# Editing a minibinder against an N-acetyltransferase domain

Our target was an N-acetyltransferase domain-containing protein from Eubacteriales.

Target sequence: MQHKLIIEAELSKESLRIIEEGLRQFSLSKTSEENSPLNILLKRDDGQLMGGLQGNHNAHWLYINALWVESQHRGKGYGKNMMLAAEQEAVKRGVTQSYLQTVHSLGFYQKLGYKVFSVIENSPTGFNMYYVKKSLIDILN

Starting minibinder, 63 residues: SKPELEVVSDGEENPGLKEFKKKLREFIKKERKRFKKIIKGEEPFEIDDGDPSYHVPLSYLLN

The two are predicted to dock like this:
Amino acid sequence: MQHKLIIEAELSKESLRIIEEGLRQFSLSKTSEENSPLNILLKRDDGQLMGGLQGNHNAHWLYINALWVESQHRGKGYGKNMMLAAEQEAVKRGVTQSYLQTVHSLGFYQKLGYKVFSVIENSPTGFNMYYVKKSLIDILN
Amino acid sequence: SKPELEVVSDGEENPGLKEFKKKLREFIKKERKRFKKIIKGEEPFEIDDGDPSYHVPLSYLLN
């Protein structure tokens, strides 16, 4: 019985194209995981800062790290407006999901369409920490 | 008149963003002191479902 190993001396152009396409798709997948900043500022007519939203996103998720309104300006819908602006900007950038964490404002985010997906109980504060998320796909519709 | 919302441009310096980060750090320092009192039972923990309070990562308040 003859066992002859035939080693291909050259790859075909088709084989090279398949390999190159696979490497390109892998590289694109890696770059889609990088985070980009997304920040909103709330300013008075004279340019004075009243609050802001600090976030970042990859190709799929917006994370809202901080939302803050000066105490004398709270209760006027400004936090909601900044959340909506951040979601709309994320959608323009192709992002489809948003998430954040909250200890004491769960109801505010639930009214904005966020749903709890995880709860950390017995935190160091003795209070629950809620992780909430929202699909942004329906905003396009 | 209504306040304006500004989406900060990527890769550009923005004085408003610098001011926001500074004010946020100052607020977090004050809020850490308040949370220590809340944990000790010296101040009430208040749920704020109104528009809006604030949120930051909990680790900012515990350090």
């Amino acid at each position: 019985m003859q066992h002859k190993l035939i080693i291909e001396a050259e790859l075909s152009k088709e084989s090279l194209r398949i390999i190159e396409e696979g490497l390109r798709q892998f590289s694109l997948s890696k770059t889609s995981e990088e985070n980009s900043p997304l920040n909103i500022l709330l300013k008075r007519d004279d340019g004075q800062l009243m609050g802001g939203l600090q976030g970042n996103h990859n190709a799929h998720w917006l994370y809202i790290n901080a939302l803050w309104v000066e105490s004398q300006h709270r209760g006027k819908g400004y936090g909601k407006n900044m959340m909506l602006a951040a979601e709309q900007e994320a959608v323009k950038r192709g992002v489809t999901q948003s998430y954040l964490q909250t200890v004491h404002s769960l109801g505010f985010y639930q009214k904005l369409g966020y749903k709890v997906f995880s709860v950390i109980e017995n935190s160091p504060t003795g209070f629950n920490m809620y992780y909430v998320k929202k699909s942004l796909i329906d905003i396009l519709n | 008149s209504k306040p304006e919302l500004e989406v900060v441009s990527d890769g550009e310096e923005n004085p408003g963003l610098k001011e926001f980060k500074k004010k946020l750090r100052e607020f977090i320092k004050k809020e850490r002191k308040r949370f220590k009192k809340i944990i000790k039972g010296e101040e009430p923990f208040e749920i704020d479902d109104g528009d809006p309070s604030y949120h930051v990562p909990l680790s900012y308040l515990l350090n």

The site had two main parts. The binder's opening strand paired with target N39 to K43, while its long loop ran between target L67 and H104. Its first helix lay against target W68. All structures and outcomes here were computed, and none was confirmed by experiment.

Each variant was compared with the template, the best design so far.

## E19K+K23Y

The E19K+K23Y variant showed reduced predicted binding. Both residues sat in the first helix. Binder K19 still touched target L49, but Y23 traded a salt bridge with target E70 for packing on L49, possibly a poor exchange.

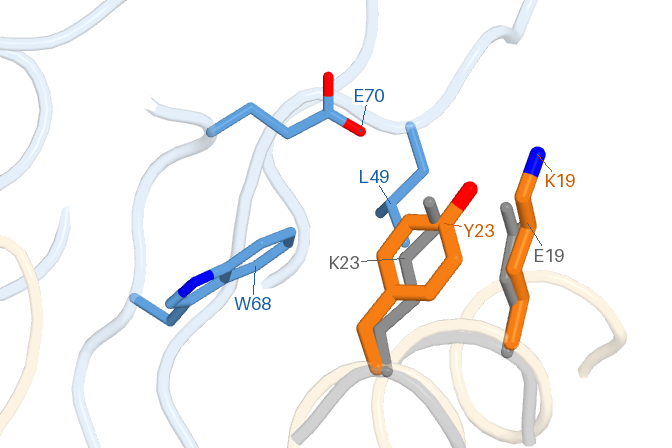
E19K and K23Y by target L49, W68 and E70 (blue), with old side chains (gray) laid onto the new pose and new ones in orange. Throughout, dashed lines are the polar contacts of just the one model drawn; some don't hold up in repeat predictions, and the text doesn't count them.

## L17F+H55Y

L17F+H55Y seemed to hurt predicted binding. Binder F17 added contact with target Q54. In the loop, Y55 kept its backbone bond to target L67 and reached Q101, but lost the hydrogen bonds to I64 and Y109. The larger ring may have suited this spot poorly.

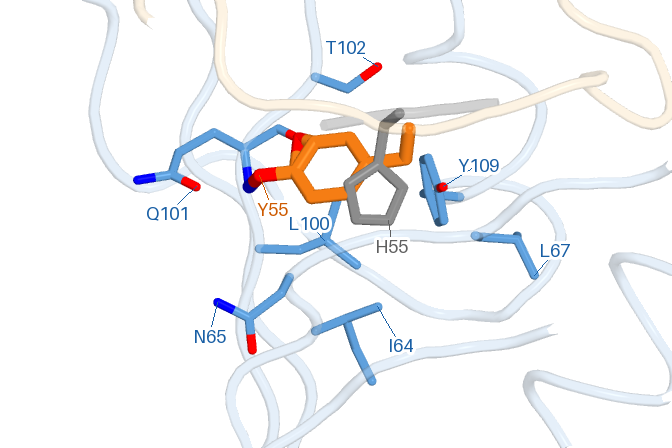
H55Y among target I64, N65, L67, Q101 and Y109.

## H55T+S59R

H55T+S59R probably made a better binder, by the prediction, and became the template. Binder T55 kept the hydrogen bonds to target L67 and Y109 with a smaller side chain, and nearby L58 gained one to target Q101. Position 59 made no lasting contact before or after, so threonine was the likelier contributor.

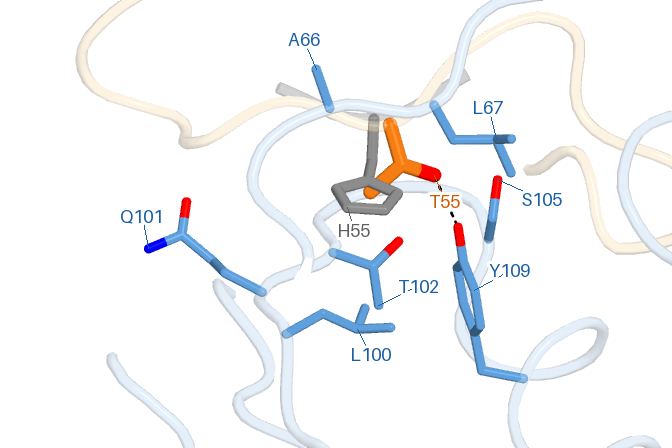
H55T beside target L67, T102 and Y109.

## D48Q+Y54L

With D48Q+Y54L swapped in, the binder was predicted to be much weaker. Binder Q48 held on to target H104 but lost the hydrogen bond to S105. Binder Y54 had packed against target W68 and H104, whereas leucine only grazed L67, perhaps lacking the broad face those rings needed.

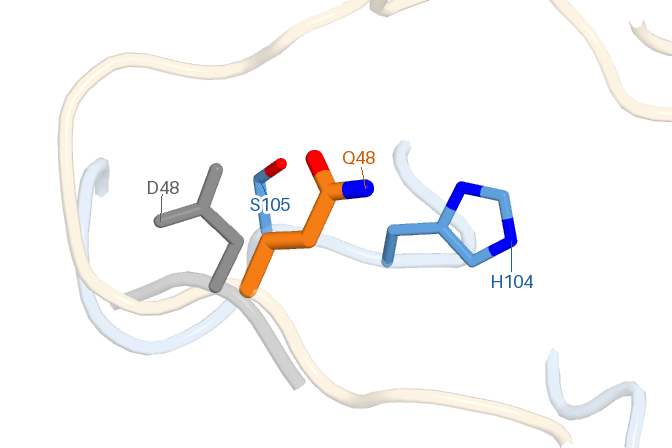
D48Q beside target H104 and S105.

## P3K+D49Y+L58E

For P3K+D49Y+L58E, predicted affinity fell sharply. Binder K3 still touched target M50 and Y78, but Y49 gave up the hydrogen bonds to target G107 and K111. Binder E58 put a charge where leucine had met hydrophobic target V103, F127 and M129, and kept only M129. Either of these last two edits could have been costly.

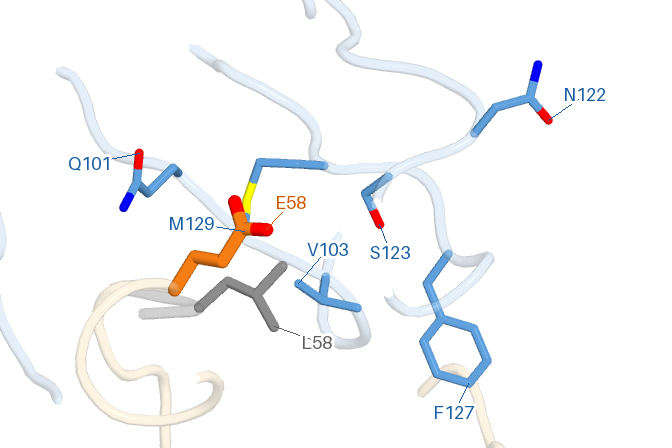
L58E near target V103, F127 and M129.

## E6R+D10K+F35D

The E6R+D10K+F35D variant showed greatly reduced predicted binding. On the strand, binder R6 kept its backbone pairing but lost the salt bridge to target K43, as expected of a charge reversal. Binder K10 left target P37, and D35 scarcely reached target F127, where phenylalanine had packed.

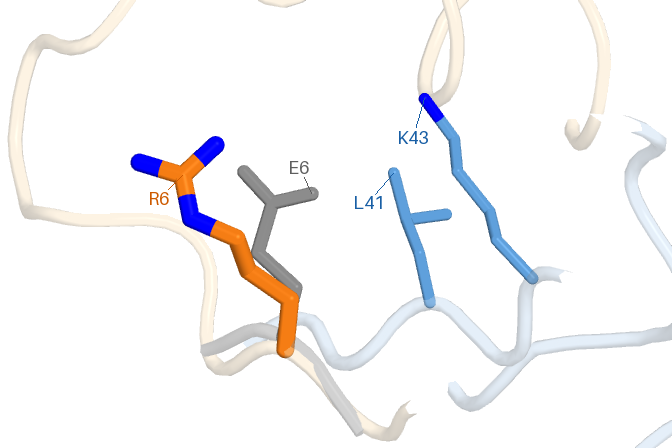
E6R beside target L41 and K43.

## E4Y+F45L

E4Y+F45L seemed to help predicted binding and was carried forward. Binder Y4 kept the strand pairing and added packing along target K43, R44 and D45. Removing an acid near D45 may also have helped. In the loop, binder L45 retained target H104 and F127 while releasing V103.

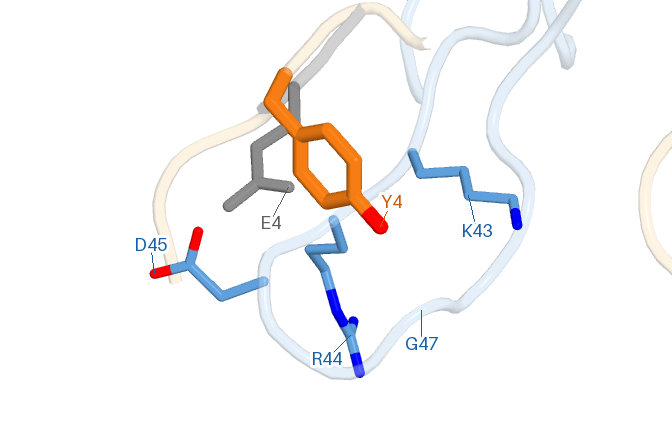
E4Y against target K43, R44 and D45.

## V7I+R25K

V7I+R25K was probably neutral for predicted binding, so the template stayed. The slightly larger binder I7 still touched target E89, though no longer I40. Helix position 25 had no persistent target contact as either arginine or lysine.

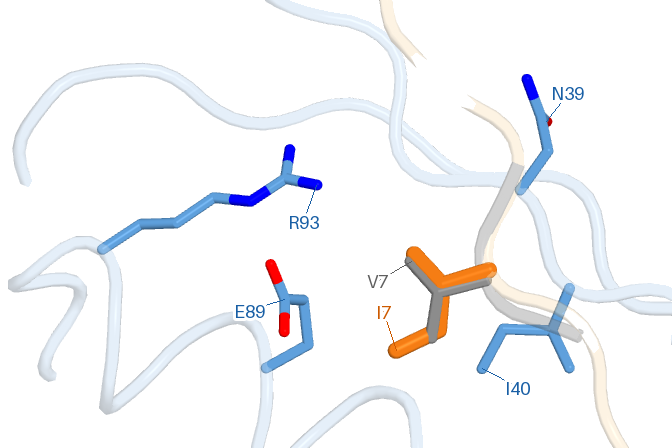
V7I near target I40 and E89.

## V7I+L17V

With V7I+L17V swapped in, the design was predicted to bind much like the template, which was retained. This time binder I7 touched both target I40 and E89, and V17 met target N39 as leucine had. Both positions appeared to tolerate small aliphatic changes.

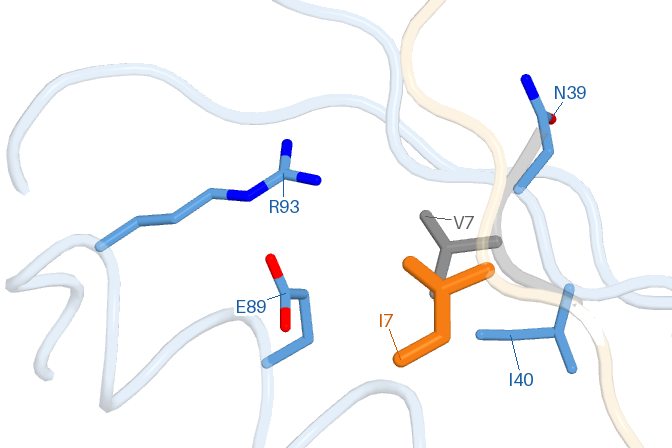
V7I beside target N39, I40, E89 and R93.

## I39L+D49I

For I39L+D49I, predicted affinity decreased. Binder L39 preserved the contact with target F127. Binder I49, lacking a polar side chain, lost the hydrogen bond to target G107 and just brushed K111. As with tyrosine earlier, this suggested that aspartate suited the end of that target helix.

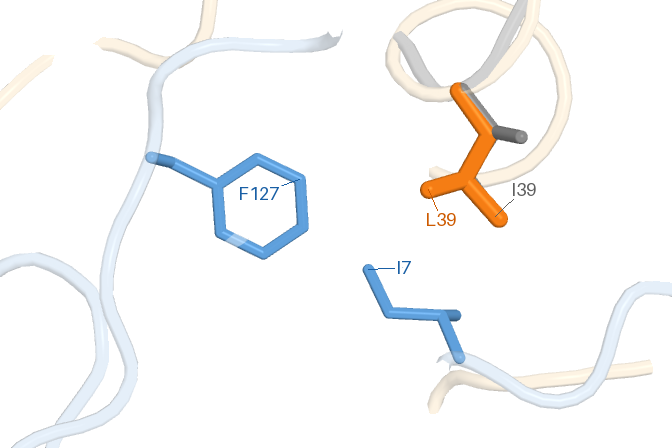
I39L near target I7 and F127, with the old binder laid onto the new pose.

## P3K+L17V+P52I

The P3K+L17V+P52I variant showed improved predicted binding and became the template. Binder K3 and V17 kept their predecessors' contacts. In the loop, P52 had touched only target F108, while I52 also reached L67, G79 and Y109. Binder D48 gained side-chain hydrogen bonds to target H104 and S105. Filling the hydrophobic pocket was a plausible cause, though P52I was never tried alone.

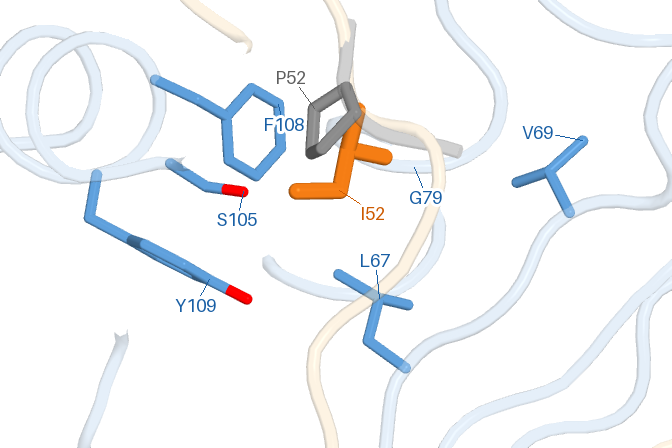
P52I among target L67, G79, F108 and Y109.

## S9Q+F20M

S9Q+F20M seemed neutral for predicted binding and was not kept. Binder Q9 lost serine's hydrogen bond to target R93. In the helix, M20 gave up target L49 and G51 but kept L41, G52, Q54 and W68 and added N39. Flexible methionine apparently covered enough of the same surface.

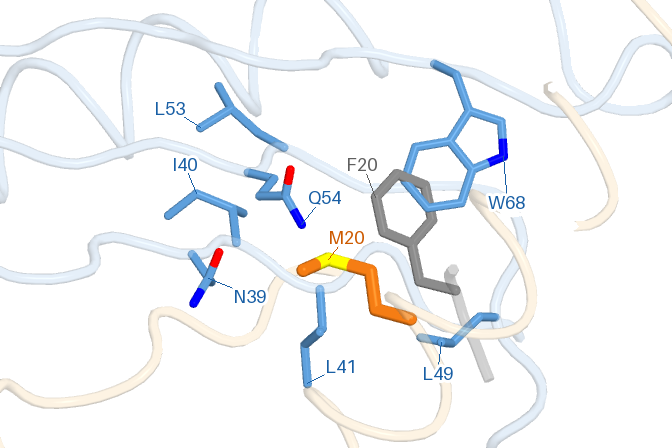
F20M against target N39, L41, Q54 and W68.

## S9Y+T55V

S9Y+T55V probably made a far worse binder, by the prediction. Binder Y9 exchanged a hydrogen bond with target R93 for one with E89. Valine matched threonine's shape at binder position 55 but lacked its hydroxyl, and the hydrogen bond to target Y109 vanished. Binder D48 also lost side-chain bonds. Since position 9 had just tolerated glutamine, suspicion leaned toward T55V, without proof.

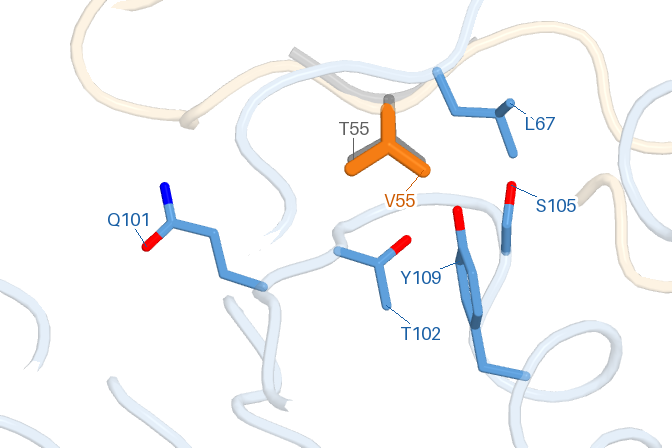
T55V beside target L67 and Y109.

## F35A+D48R+Y54F

With F35A+D48R+Y54F swapped in, predicted binding was much weaker, and the binder could not be placed reliably. In the template, binder F35 had no stable target contact, D48 bonded to target H104 and S105, and Y54 packed on W68 and H104. Losing the acid or the tyrosine hydroxyl may have mattered, but there were no trustworthy new contacts to check.

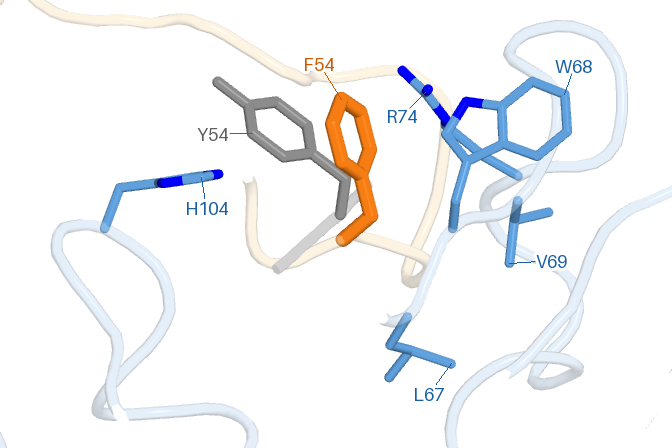
Y54F near target W68, R74 and H104, with the variant laid onto the earlier design's pose.

## V8E+F20Y+P57A

For V8E+F20Y+P57A, predicted affinity dropped steeply, again leaving the binder's position uncertain. Binder V8 and F20 had both packed on target L41, and P57 on target N65. Bringing a charge and a hydroxyl toward that leucine could have been unfavorable, though the cause remained open.

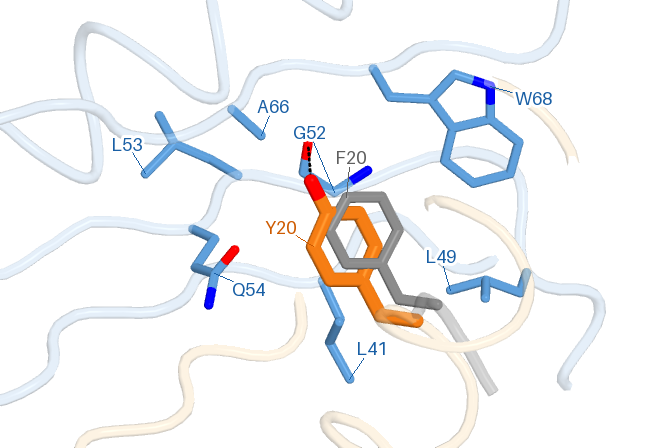
F20Y near target L41, G52, Q54 and W68.

## V8S+F27W

The V8S+F27W variant showed reduced predicted binding. Binder S8 still paired with the backbone of target N39 but no longer packed on L41, while W27 met target W68 as phenylalanine had. Like V8E, this hinted that position 8 preferred a nonpolar side chain. More distantly, binder D48 lost bonds to target H104 and S105, for no evident reason.

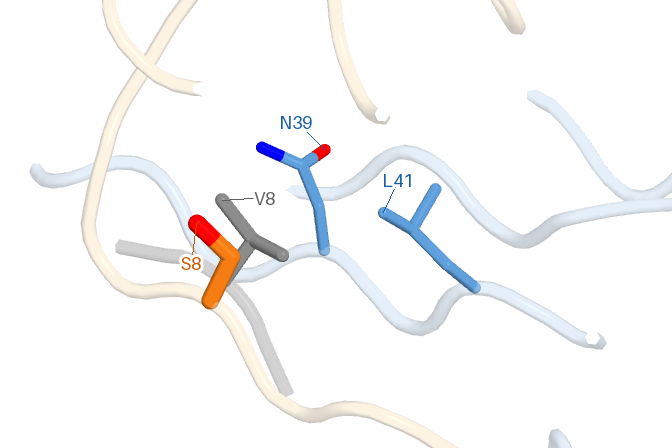
V8S beside target N39 and L41.

## The resulting design

The best design carried P3K+E4Y+L17V+F45L+P52I+H55T+S59R. It was predicted to bind far better than the start, with a confidently modelled interface.

Final sequence: SKKYLEVVSDGEENPGVKEFKKKLREFIKKERKRFKKIIKGEEPLEIDDGDISYTVPLRYLLN

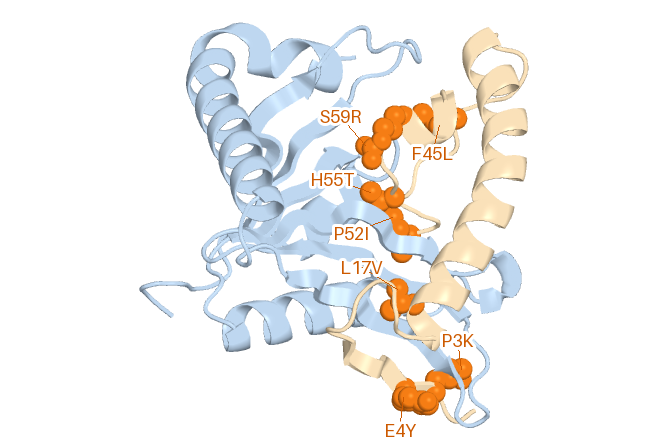
The final complex, with the target pale blue, the binder pale orange and side chains that differ from the start as orange spheres.

## What this target wants

Because edits always came in groups, preferences at single positions remained inferences. Along the binder's strand, the predictions favored backbone pairing with the target, tyrosine at 4, an acid at 6 facing target K43, and valine at 8 against target L41. In the helix, they favored phenylalanine or methionine at 20 and lysine at 23 near target E70.

In and just after the binder's loop, they favored aspartates at 48 and 49 near target H104 to K111, isoleucine in the pocket at 52, and tyrosine at 54 against target W68 and H104. Position 55 did best with a small residue able to hydrogen-bond to target Y109, and 58 with leucine against target V103 and M129.

The predictions argued against replacing those aspartates or Y54, putting a bulkier ring or a nonpolar residue at 55, reversing the charge at 6, or making the hydrophobic contacts at 8, 20 and 58 polar.